# A nanobody against a DUF4783 protein, mutation by mutation

Our target was a DUF4783 domain-containing protein from Pseudomonas.

Target sequence: MNKILLVIGMLFSLCATGSEQYDGIPDKFMGLVEKGDHISAVDLIFGGAKGPEKIDAETKFVKEQLLGVLGNFGKYYFHEKISEEKVGSRYARLTYIIGYKEKPLFISFVLYKNEKTWRVRSYTTNSNYKALVKSNNETL

Starting nanobody, numbered sequentially rather than by an antibody scheme: QVQLQESGGGLVQAGGSLRLSCAASGNISGINAYGWYRQAPGKEREFVAGIIGSKEAYADSVKGRFTISRDNAKNTVYLQMNSLKPEDTAVYYCAAYDNVLGINYWGQGTQVTVSS

A model of the two together, with the target as the first chain:
């Protein structure tokens, strides 16, 4: 319980609370949006490539919609995590603002951890924060 | 500020047909896509069909039997359902997607019941 343990604990804690939560999914998504790599950002939400398994029609449709949203908002300026709602240790809803030149985009992820890995169960977007919150409460 | 109103549901015998309509009103200029979803009692909502521009997508369970289309002049999307089966029984929901505002809208649903 010495000063050396506190310093090591603080550095480890900062690393552990940063990019490692939720298998890094929200931070990786935002990094890809910052780079303008919307294809990779969207692919991340759907768990990336699944080997030779075919992408079903719903997945293609939903990916194309989200790509359209990200493409229409234009150049990224900033992002910020607005809220984090945990339900136990394996389920969470995270809400972010993404700042663009003309308007923000709000996005919420619902994340679920099975035995070993986190996955995005759903997402919601809106340029109006109150409408996003209402939609989140309706979809619980 | 978009309202979606579904219609055309009802009771039909197996092998029959129904056409669902979804009329969009309000500030619809940013809507680029529509979808149909369904939810049977005690089950999760599932994708049925979607349309973005001229591209159509169908769930495997309805491919070849259902057709999505839209009439931009009427701001209406349709689901033509042919060769209906009892397992198609569900509440059918229309969805609209605005990629200018980043908003998704949902209708209140219309009941489809397919009797054997």
């Amino acid at each position: 319980m010495n000063k050396i343990l506190l310093v090591i604990g603080m550095l480890f804690s900062l690393c552990a609370t940063g990019s490692e939560q939720y298998d890094g999914i929200p931070d990786k998504f935002m990094g890809l949006v910052e780079k303008g790599d919307h294809i990779s950002a969207v692919d991340l939400i759907f768990g990336g490539a699944k080997g030779p398994e075919k992408i079903d029609a719903e997945t293609k449709f939903v990916k194309e919609q989200l790509l359209g949203v990200l493409g229409n908002f234009g150049k990224y300026y900033f992002h910020e995590k607005i809220s984090e709602e945990k339900v136990g240790s394996r389920y969470a809803r995270l809400t972010y603002i993404i700042g663009y030149k003309e308007k923000p985009l709000f996005i919420s992820f619902v994340l679920y951890k099975n035995e070993k890995t986190w996955r995005v169960r759903s997402y919601t977007t809106n340029s109006n924060y109150k409408a996003l919150v209402k939609s989140n409460n309706e979809t619980l | 500020q978009v309202q979606l109103q579904e219609s055309g549901g009802g009771l039909v015998q197996a092998g029959g047909s129904l056409r669902l309509s979804c009329a969009a009103s309000g500030n619809i200029s940013g809507i680029n896509a529509y979808g149909w979803y369904r939810q049977a009692p005690g089950k999760e909502r599932e994708f049925v069909a979607g349309i973005i521009g001229s591209k159509e997508a169908y769930a495997d369970s309805v491919k070849g039997r259902f057709t999505i289309s839209r009439d931009n002049a009427k701001n209406t999307v349709y689901l033509q359902m042919n060769s209906l089966k009892p397992e198609d029984t569900a509440v059918y929901y229309c969805a609209a997607y605005d990629n200018v505002l980043g908003i998704n809208y949902w209708g209140q649903g219309t009941q489809v019941t397919v009797s054997s």

Every structure and binding outcome here was predicted by computer, and none was measured.

## CDR3 and the target's strand

The first step, G102A in the binder's CDR3, was flagged as probably tighter in predicted binding than the starting design. Glycine already made backbone hydrogen bonds with the target's Thr125 and Asn126. Alanine kept them and nestled against both residues, along with the helical Val69 and Phe73. Its methyl group likely filled a small hollow between helix and strand. This variant became the parent, the design on which further mutations were made.

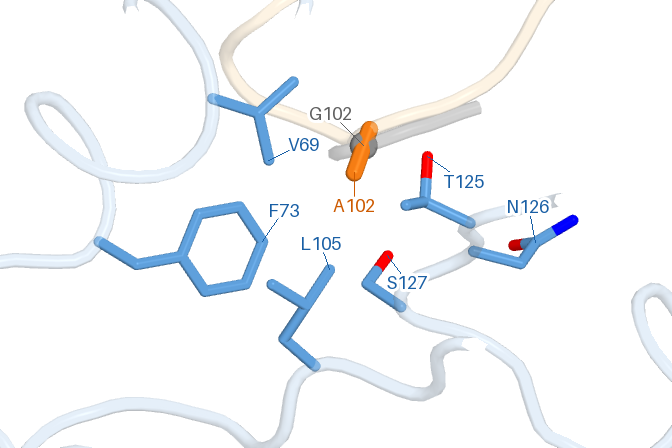
G102A near target Val69, Phe73, Thr125 and Asn126, with the old side chain gray, the new one orange and the target's residues blue. Here and below, any dashes link polar atoms that lie close in one sampled model; the discussion ignores those that don't recur across predictions.

Where Y97N, L101Q, A102M and I103S were made together, predicted affinity fell sharply. The original CDR3 residues had reached from the target's Gln65 to its Ser127, but the variant could not be placed reliably, so there were no new contacts to explain the loss. The parent stayed.

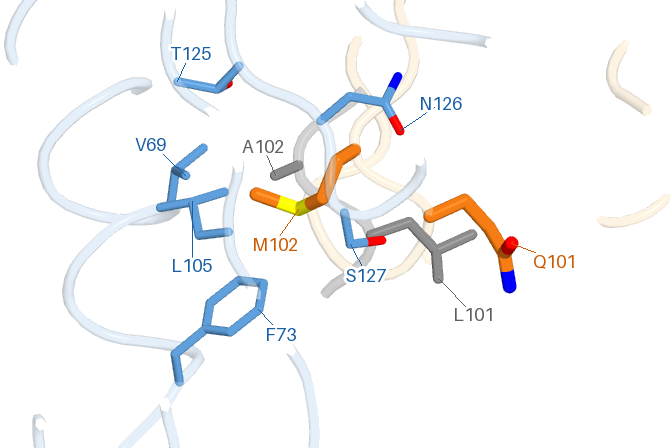
A102M and L101Q near target Val69, Phe73, Asn126 and Ser127.

The Y97F variant was predicted to bind about as strongly as the parent. Tyrosine had rested on the target's Gln65, and phenylalanine met both Gln65 and Phe61. The hydroxyl seemed dispensable, but the mutation was not kept.

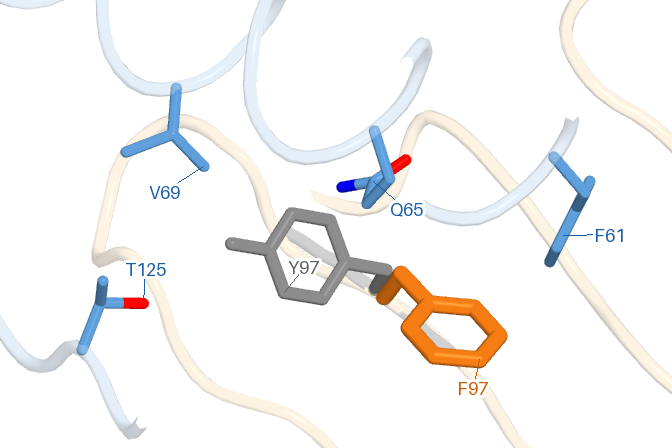
Y97F beside target Phe61 and Gln65.

## The helix around target Phe61

Against the parent, the variant with Y34F, G50R, A57L and Y97R lost heavily on predicted affinity. Binder Tyr34 in CDR1 and Gly50 and Ala57 in CDR2 had only grazed target Phe61, while Tyr97 had leaned on target Gln65. No dependable complex emerged. Two arginines may have been hard to fit near an aromatic patch, but that was only a guess, and the set was dropped.

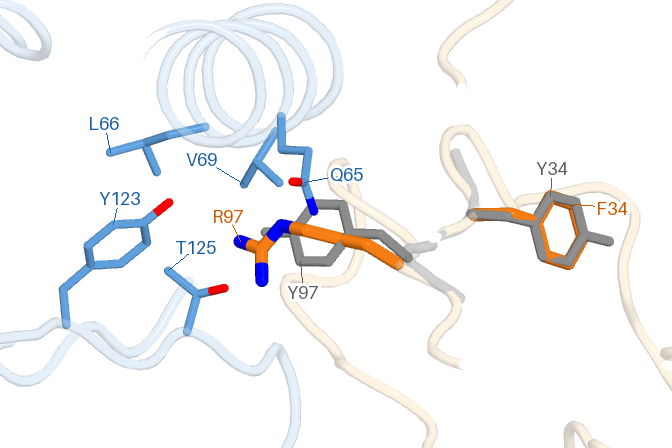
Y97R and Y34F laid onto the parent's pose, near target Gln65, Leu66, Val69 and Tyr123.

Next came A57M, flagged by the prediction as probably tighter than the parent. The binder's alanine had scarcely reached the target's own Ala57 and Phe61. Methionine lay against target Lys60 and Phe61, and its long, flexible side chain plausibly suited the lysine's hydrocarbon stem and the aromatic ring. Met57 was carried forward.

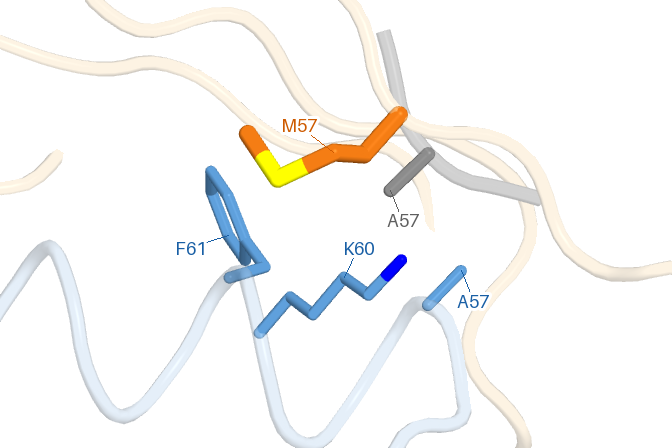
Binder A57M beside target Ala57, Lys60 and Phe61.

## The loops along the helix and strand

With M57I, Y97N, N99P and I103Q, computed affinity slipped. Ile57 still met the target helix, and Gln103 gained a hydrogen bond to target Asn126. However, Asn97 lost the contact that tyrosine made with target Phe61 in this parent, and Pro99 lost the backbone hydrogen bond to target Asn72. Those losses may have outweighed the gain, and the parent stood.

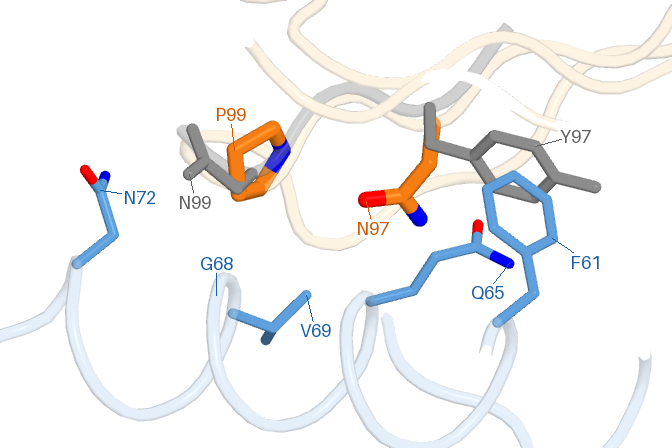
N99P and Y97N near target Phe61, Gln65, Val69 and Asn72.

The variant with V100D and I103Q was predicted to bind more strongly. Asp100 kept valine's backbone hydrogen bond to the target's Lys103, and added a salt bridge to that lysine and a hydrogen bond to target Asn72. The binder's Gln103 hydrogen-bonded to target Asn126, which isoleucine had only brushed. Polar side chains seemed to suit these polar partners, though neither mutation could take the credit alone. Both entered the parent.

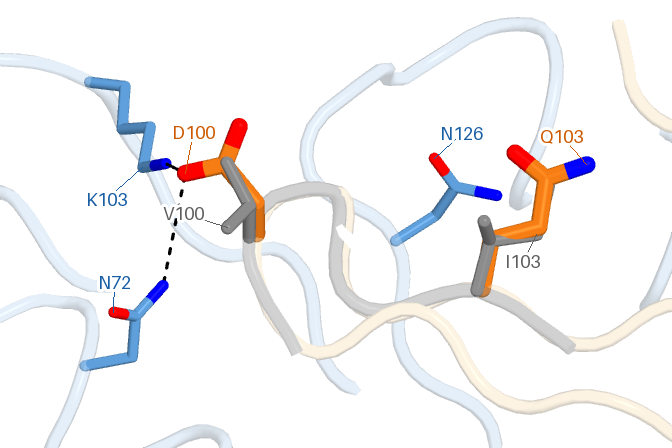
V100D and I103Q with target Asn72, Lys103 and Asn126.

Against that parent, Y34L, G35E, N99Y and L101P together lost badly on modelled affinity. Leu34 stayed peripheral, and Glu35 gained a hydrogen bond to target Gln65. But CDR3 gave up backbone hydrogen bonds to the target's Asn72, Lys103 and Ser127. Proline has no amide hydrogen and restricts the backbone, so Pro101 was one plausible cause. None of these was kept.

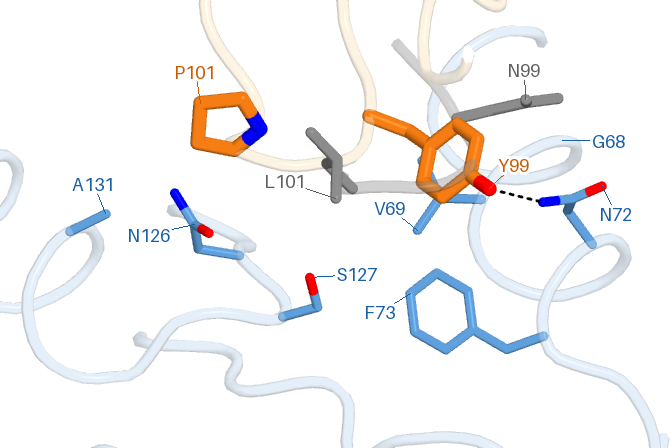
N99Y and L101P near target Val69, Asn72, Asn126 and Ser127.

Y97F, tried on the newer parent, was flagged as probably indistinguishable in predicted binding. The ring stayed on target Gln65, but this time it lost Phe61 rather than gaining it, which suggested that this contact was marginal. Tyrosine remained.

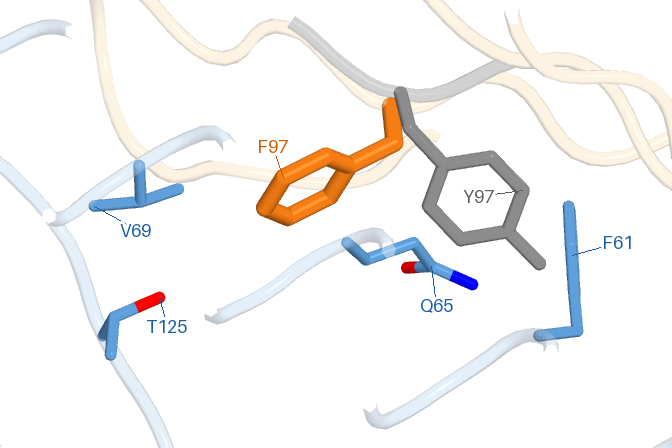
Y97F among target Phe61, Gln65, Val69 and Thr125.

Where K55G, M57A, L101R and Q103K were made, expected affinity dropped steeply and the binder shifted. CDR2 lost its salt bridge to target Glu64 and methionine's close fit against Lys60 and Phe61. In CDR3, Arg101 kept the backbone bonds to target Ser127, but the new lysine lacked glutamine's hydrogen bond to target Asn126. With several supports gone at once, no single one could be blamed. The parent was retained.

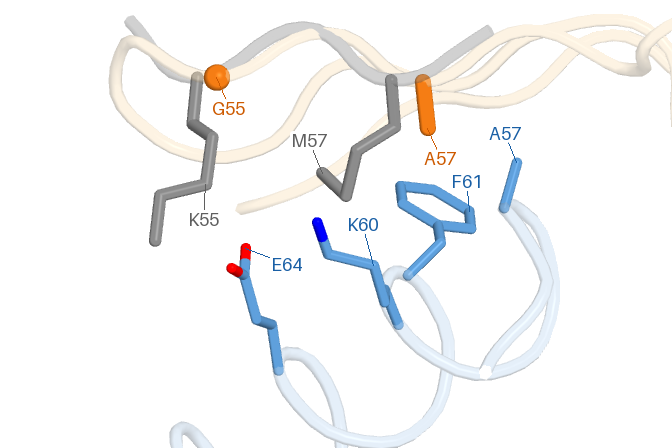
M57A and K55G near target Lys60, Phe61 and Glu64.

The variant with Y58V and Y97F probably bound as strongly as the parent, according to the prediction. In CDR2, tyrosine and valine alike only skimmed target Ala57, while Phe97 again held target Gln65 without Phe61. Little changed at the interface, and neither mutation was adopted.

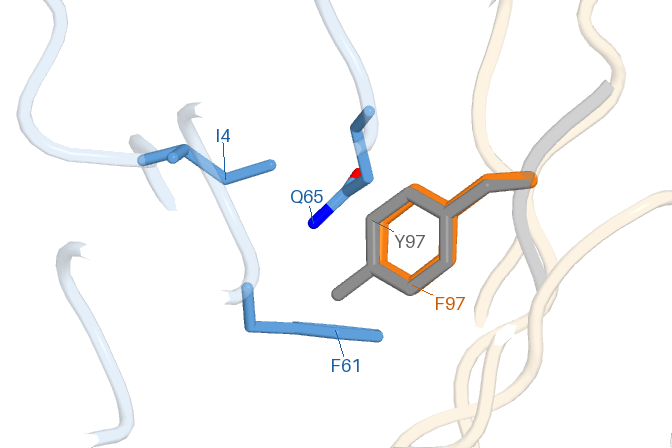
Y97F with target Ile4, Phe61 and Gln65.

## Binder Ile52 and the neighbouring loops

Against the parent, the step combining Y34Q, G35D, I52V and Y97V lost by a wide margin on predicted affinity. Binder Ile52 had covered target Phe61 and Glu64, and Tyr97 had covered Phe61 and Gln65, with the two CDR1 residues at the fringe. Smaller side chains and a new charge might have spoiled this patch, but there was no trustworthy structure to check. The parent stayed.

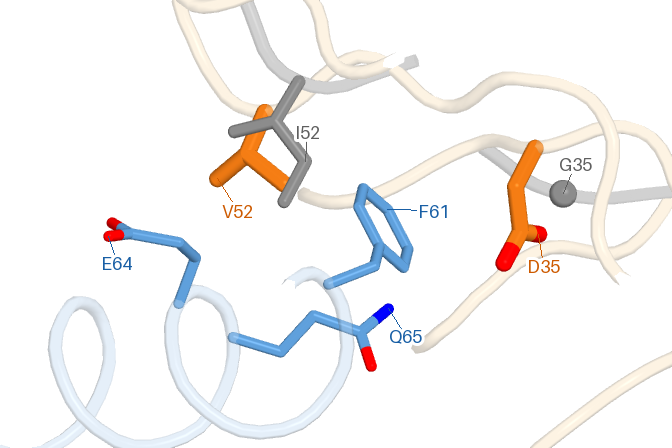
I52V and G35D near target Phe61, Glu64 and Gln65.

I52S with Y97K was flagged as probably far looser in computed binding. Serine hardly reached the target's Phe61 and Glu64. Lysine gained a hydrogen bond to target Thr125 but left Phe61, and binder Asp100 lost its salt bridge as well. One new polar contact apparently could not replace the nonpolar cover over that ring, and the pair was discarded.

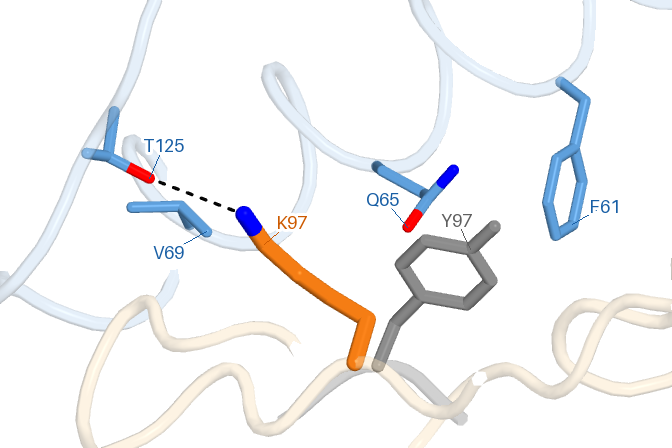
Y97K near target Phe61, Gln65 and Thr125.

Where I52M, A59D, A102P and Q103N were made, predicted affinity plunged. Met52 traded target Phe61 for Gln65, and Asp59 remained at the edge. Pro102 lost alanine's snug fit and backbone bonds, and Asn103 found no lasting partner. Binder residues 99 to 101 also lost backbone hydrogen bonds, as though proline had bent the loop away from the target. The parent was unchanged.

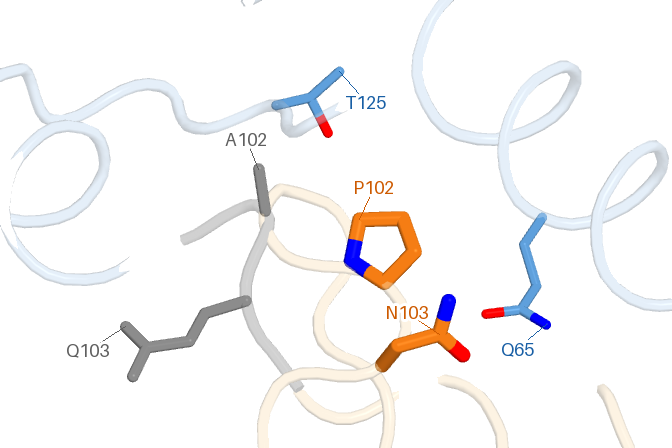
A102P and Q103N near target Gln65 and Thr125, with the parent laid onto the new pose.

## CDR3 and the rim of CDR2

The variant with M57A, D100V, A102G and Q103V was predicted to bind far less strongly. Three of these restored starting residues. On the target, Lys60 and Phe61 lost the methionine, Lys103 its salt bridge, Val69 and Phe73 the methyl group, and Asn126 its bond to glutamine. The backbone bonds at binder positions 100 and 102 survived, which suggested that the side chains added a good deal. The variant was set aside.

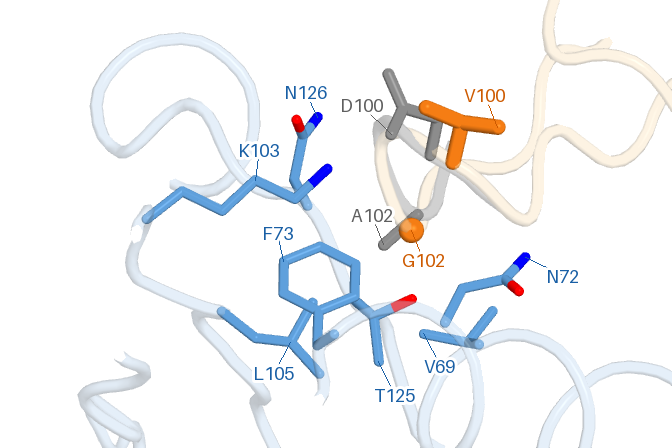
A102G and D100V near target Val69, Asn72, Phe73 and Lys103.

Against the parent, Y58V alone tied on predicted affinity. Either side chain made only glancing contact with target Ala57, so the ring seemed to contribute little there. The parent kept its tyrosine.

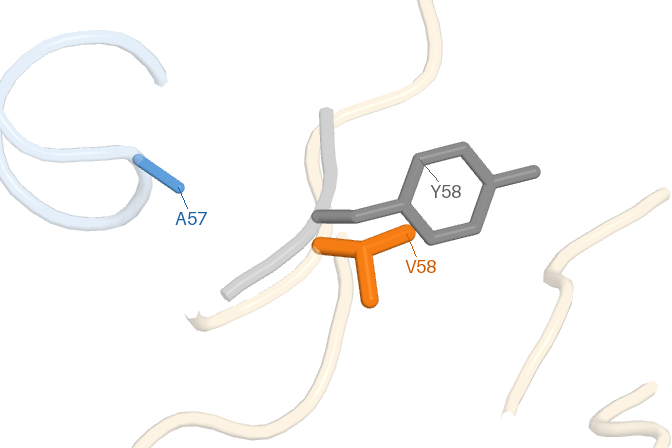
Y58V beside target Ala57.

A102H was flagged by the prediction as probably much looser than the parent. Histidine met target Thr124 and hydrogen-bonded to Thr125, but lost alanine's contacts with Val69, Phe73 and Asn126. The binder's Asn99 and Asp100 also lost their backbone bonds to target Asn72 and Lys103. The ring was likely too large for the hollow and displaced the loop. Ala102 stayed.

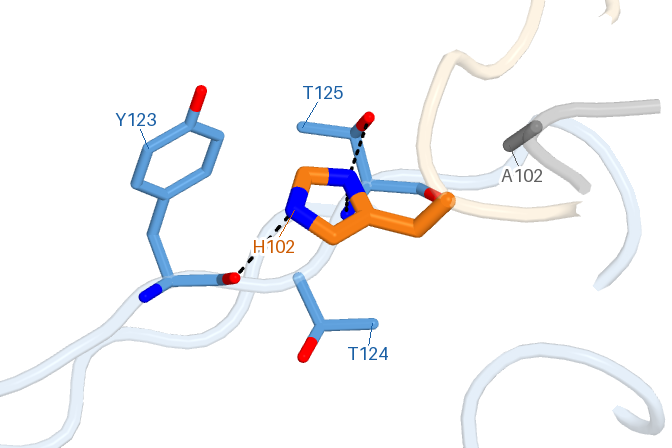
A102H near target Tyr123, Thr124 and Thr125, with the parent laid onto the new pose.

Where A33S, Y97F, N99L and L101F were made, predicted affinity climbed. Ser33 in CDR1 stayed against target Phe61 and added a hydrogen bond to Gln65. Phe97 kept target Gln65 and exchanged Phe61 for Val69. Leu99 retained asparagine's contacts with target Gly68, Val69 and Asn72, perhaps offering a better nonpolar match. Phe101 kept the main-chain pairing with target Ser127 but lost a further bond to it. Since Y97F alone had been neutral, the gain probably involved the other mutations, though none was isolated. All four were kept.

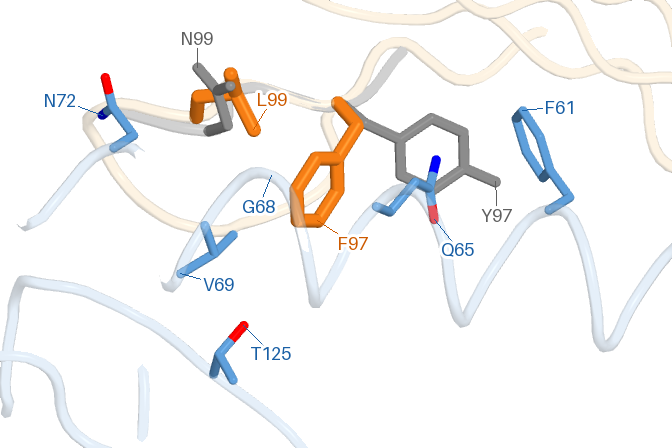
N99L and Y97F near target Gln65, Gly68, Val69 and Asn72.

## The whole interface

That step gave the best design, predicted to bind far more strongly than the start, with a confidently modelled interface. It carried A33S, A57M, Y97F, N99L, V100D, L101F, G102A and I103Q.

Final sequence: QVQLQESGGGLVQAGGSLRLSCAASGNISGINSYGWYRQAPGKEREFVAGIIGSKEMYADSVKGRFTISRDNAKNTVYLQMNSLKPEDTAVYYCAAFDLDFAQNYWGQGTQVTVSS

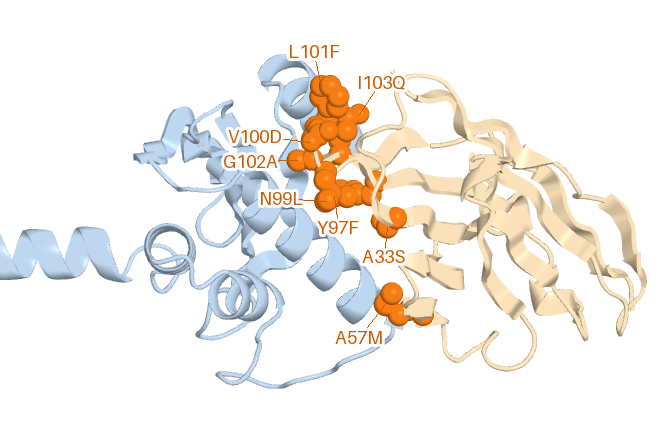
The final complex, with the target pale blue, the binder pale orange and side chains that differ from the start as orange spheres.

So what did this target want? Around its Phe61, the predictions favored nonpolar cover from the binder's Ile52, Met57 and framework Phe47, although the last was never varied. They favored an aromatic ring at binder position 97, with tyrosine and phenylalanine about equal. Along the target's strand, they favored a CDR3 backbone free to hydrogen-bond, with alanine at 102, where glycine seemed too small and histidine too large. Ala102 and Met57 had the clearest support, because each helped on its own.

Around that core, the favored design paired binder Lys55 with target Glu64, Asp100 with Lys103, Gln103 with Asn126, Ser33 with Gln65, and Leu99 with Val69, all on the evidence of grouped mutations. Binder position 58 appeared tolerant. The predictions argued against bulk at 102 and, less directly, against proline at 99, 101 or 102 and against swapping the side chains at 52 and 97 for smaller or charged ones.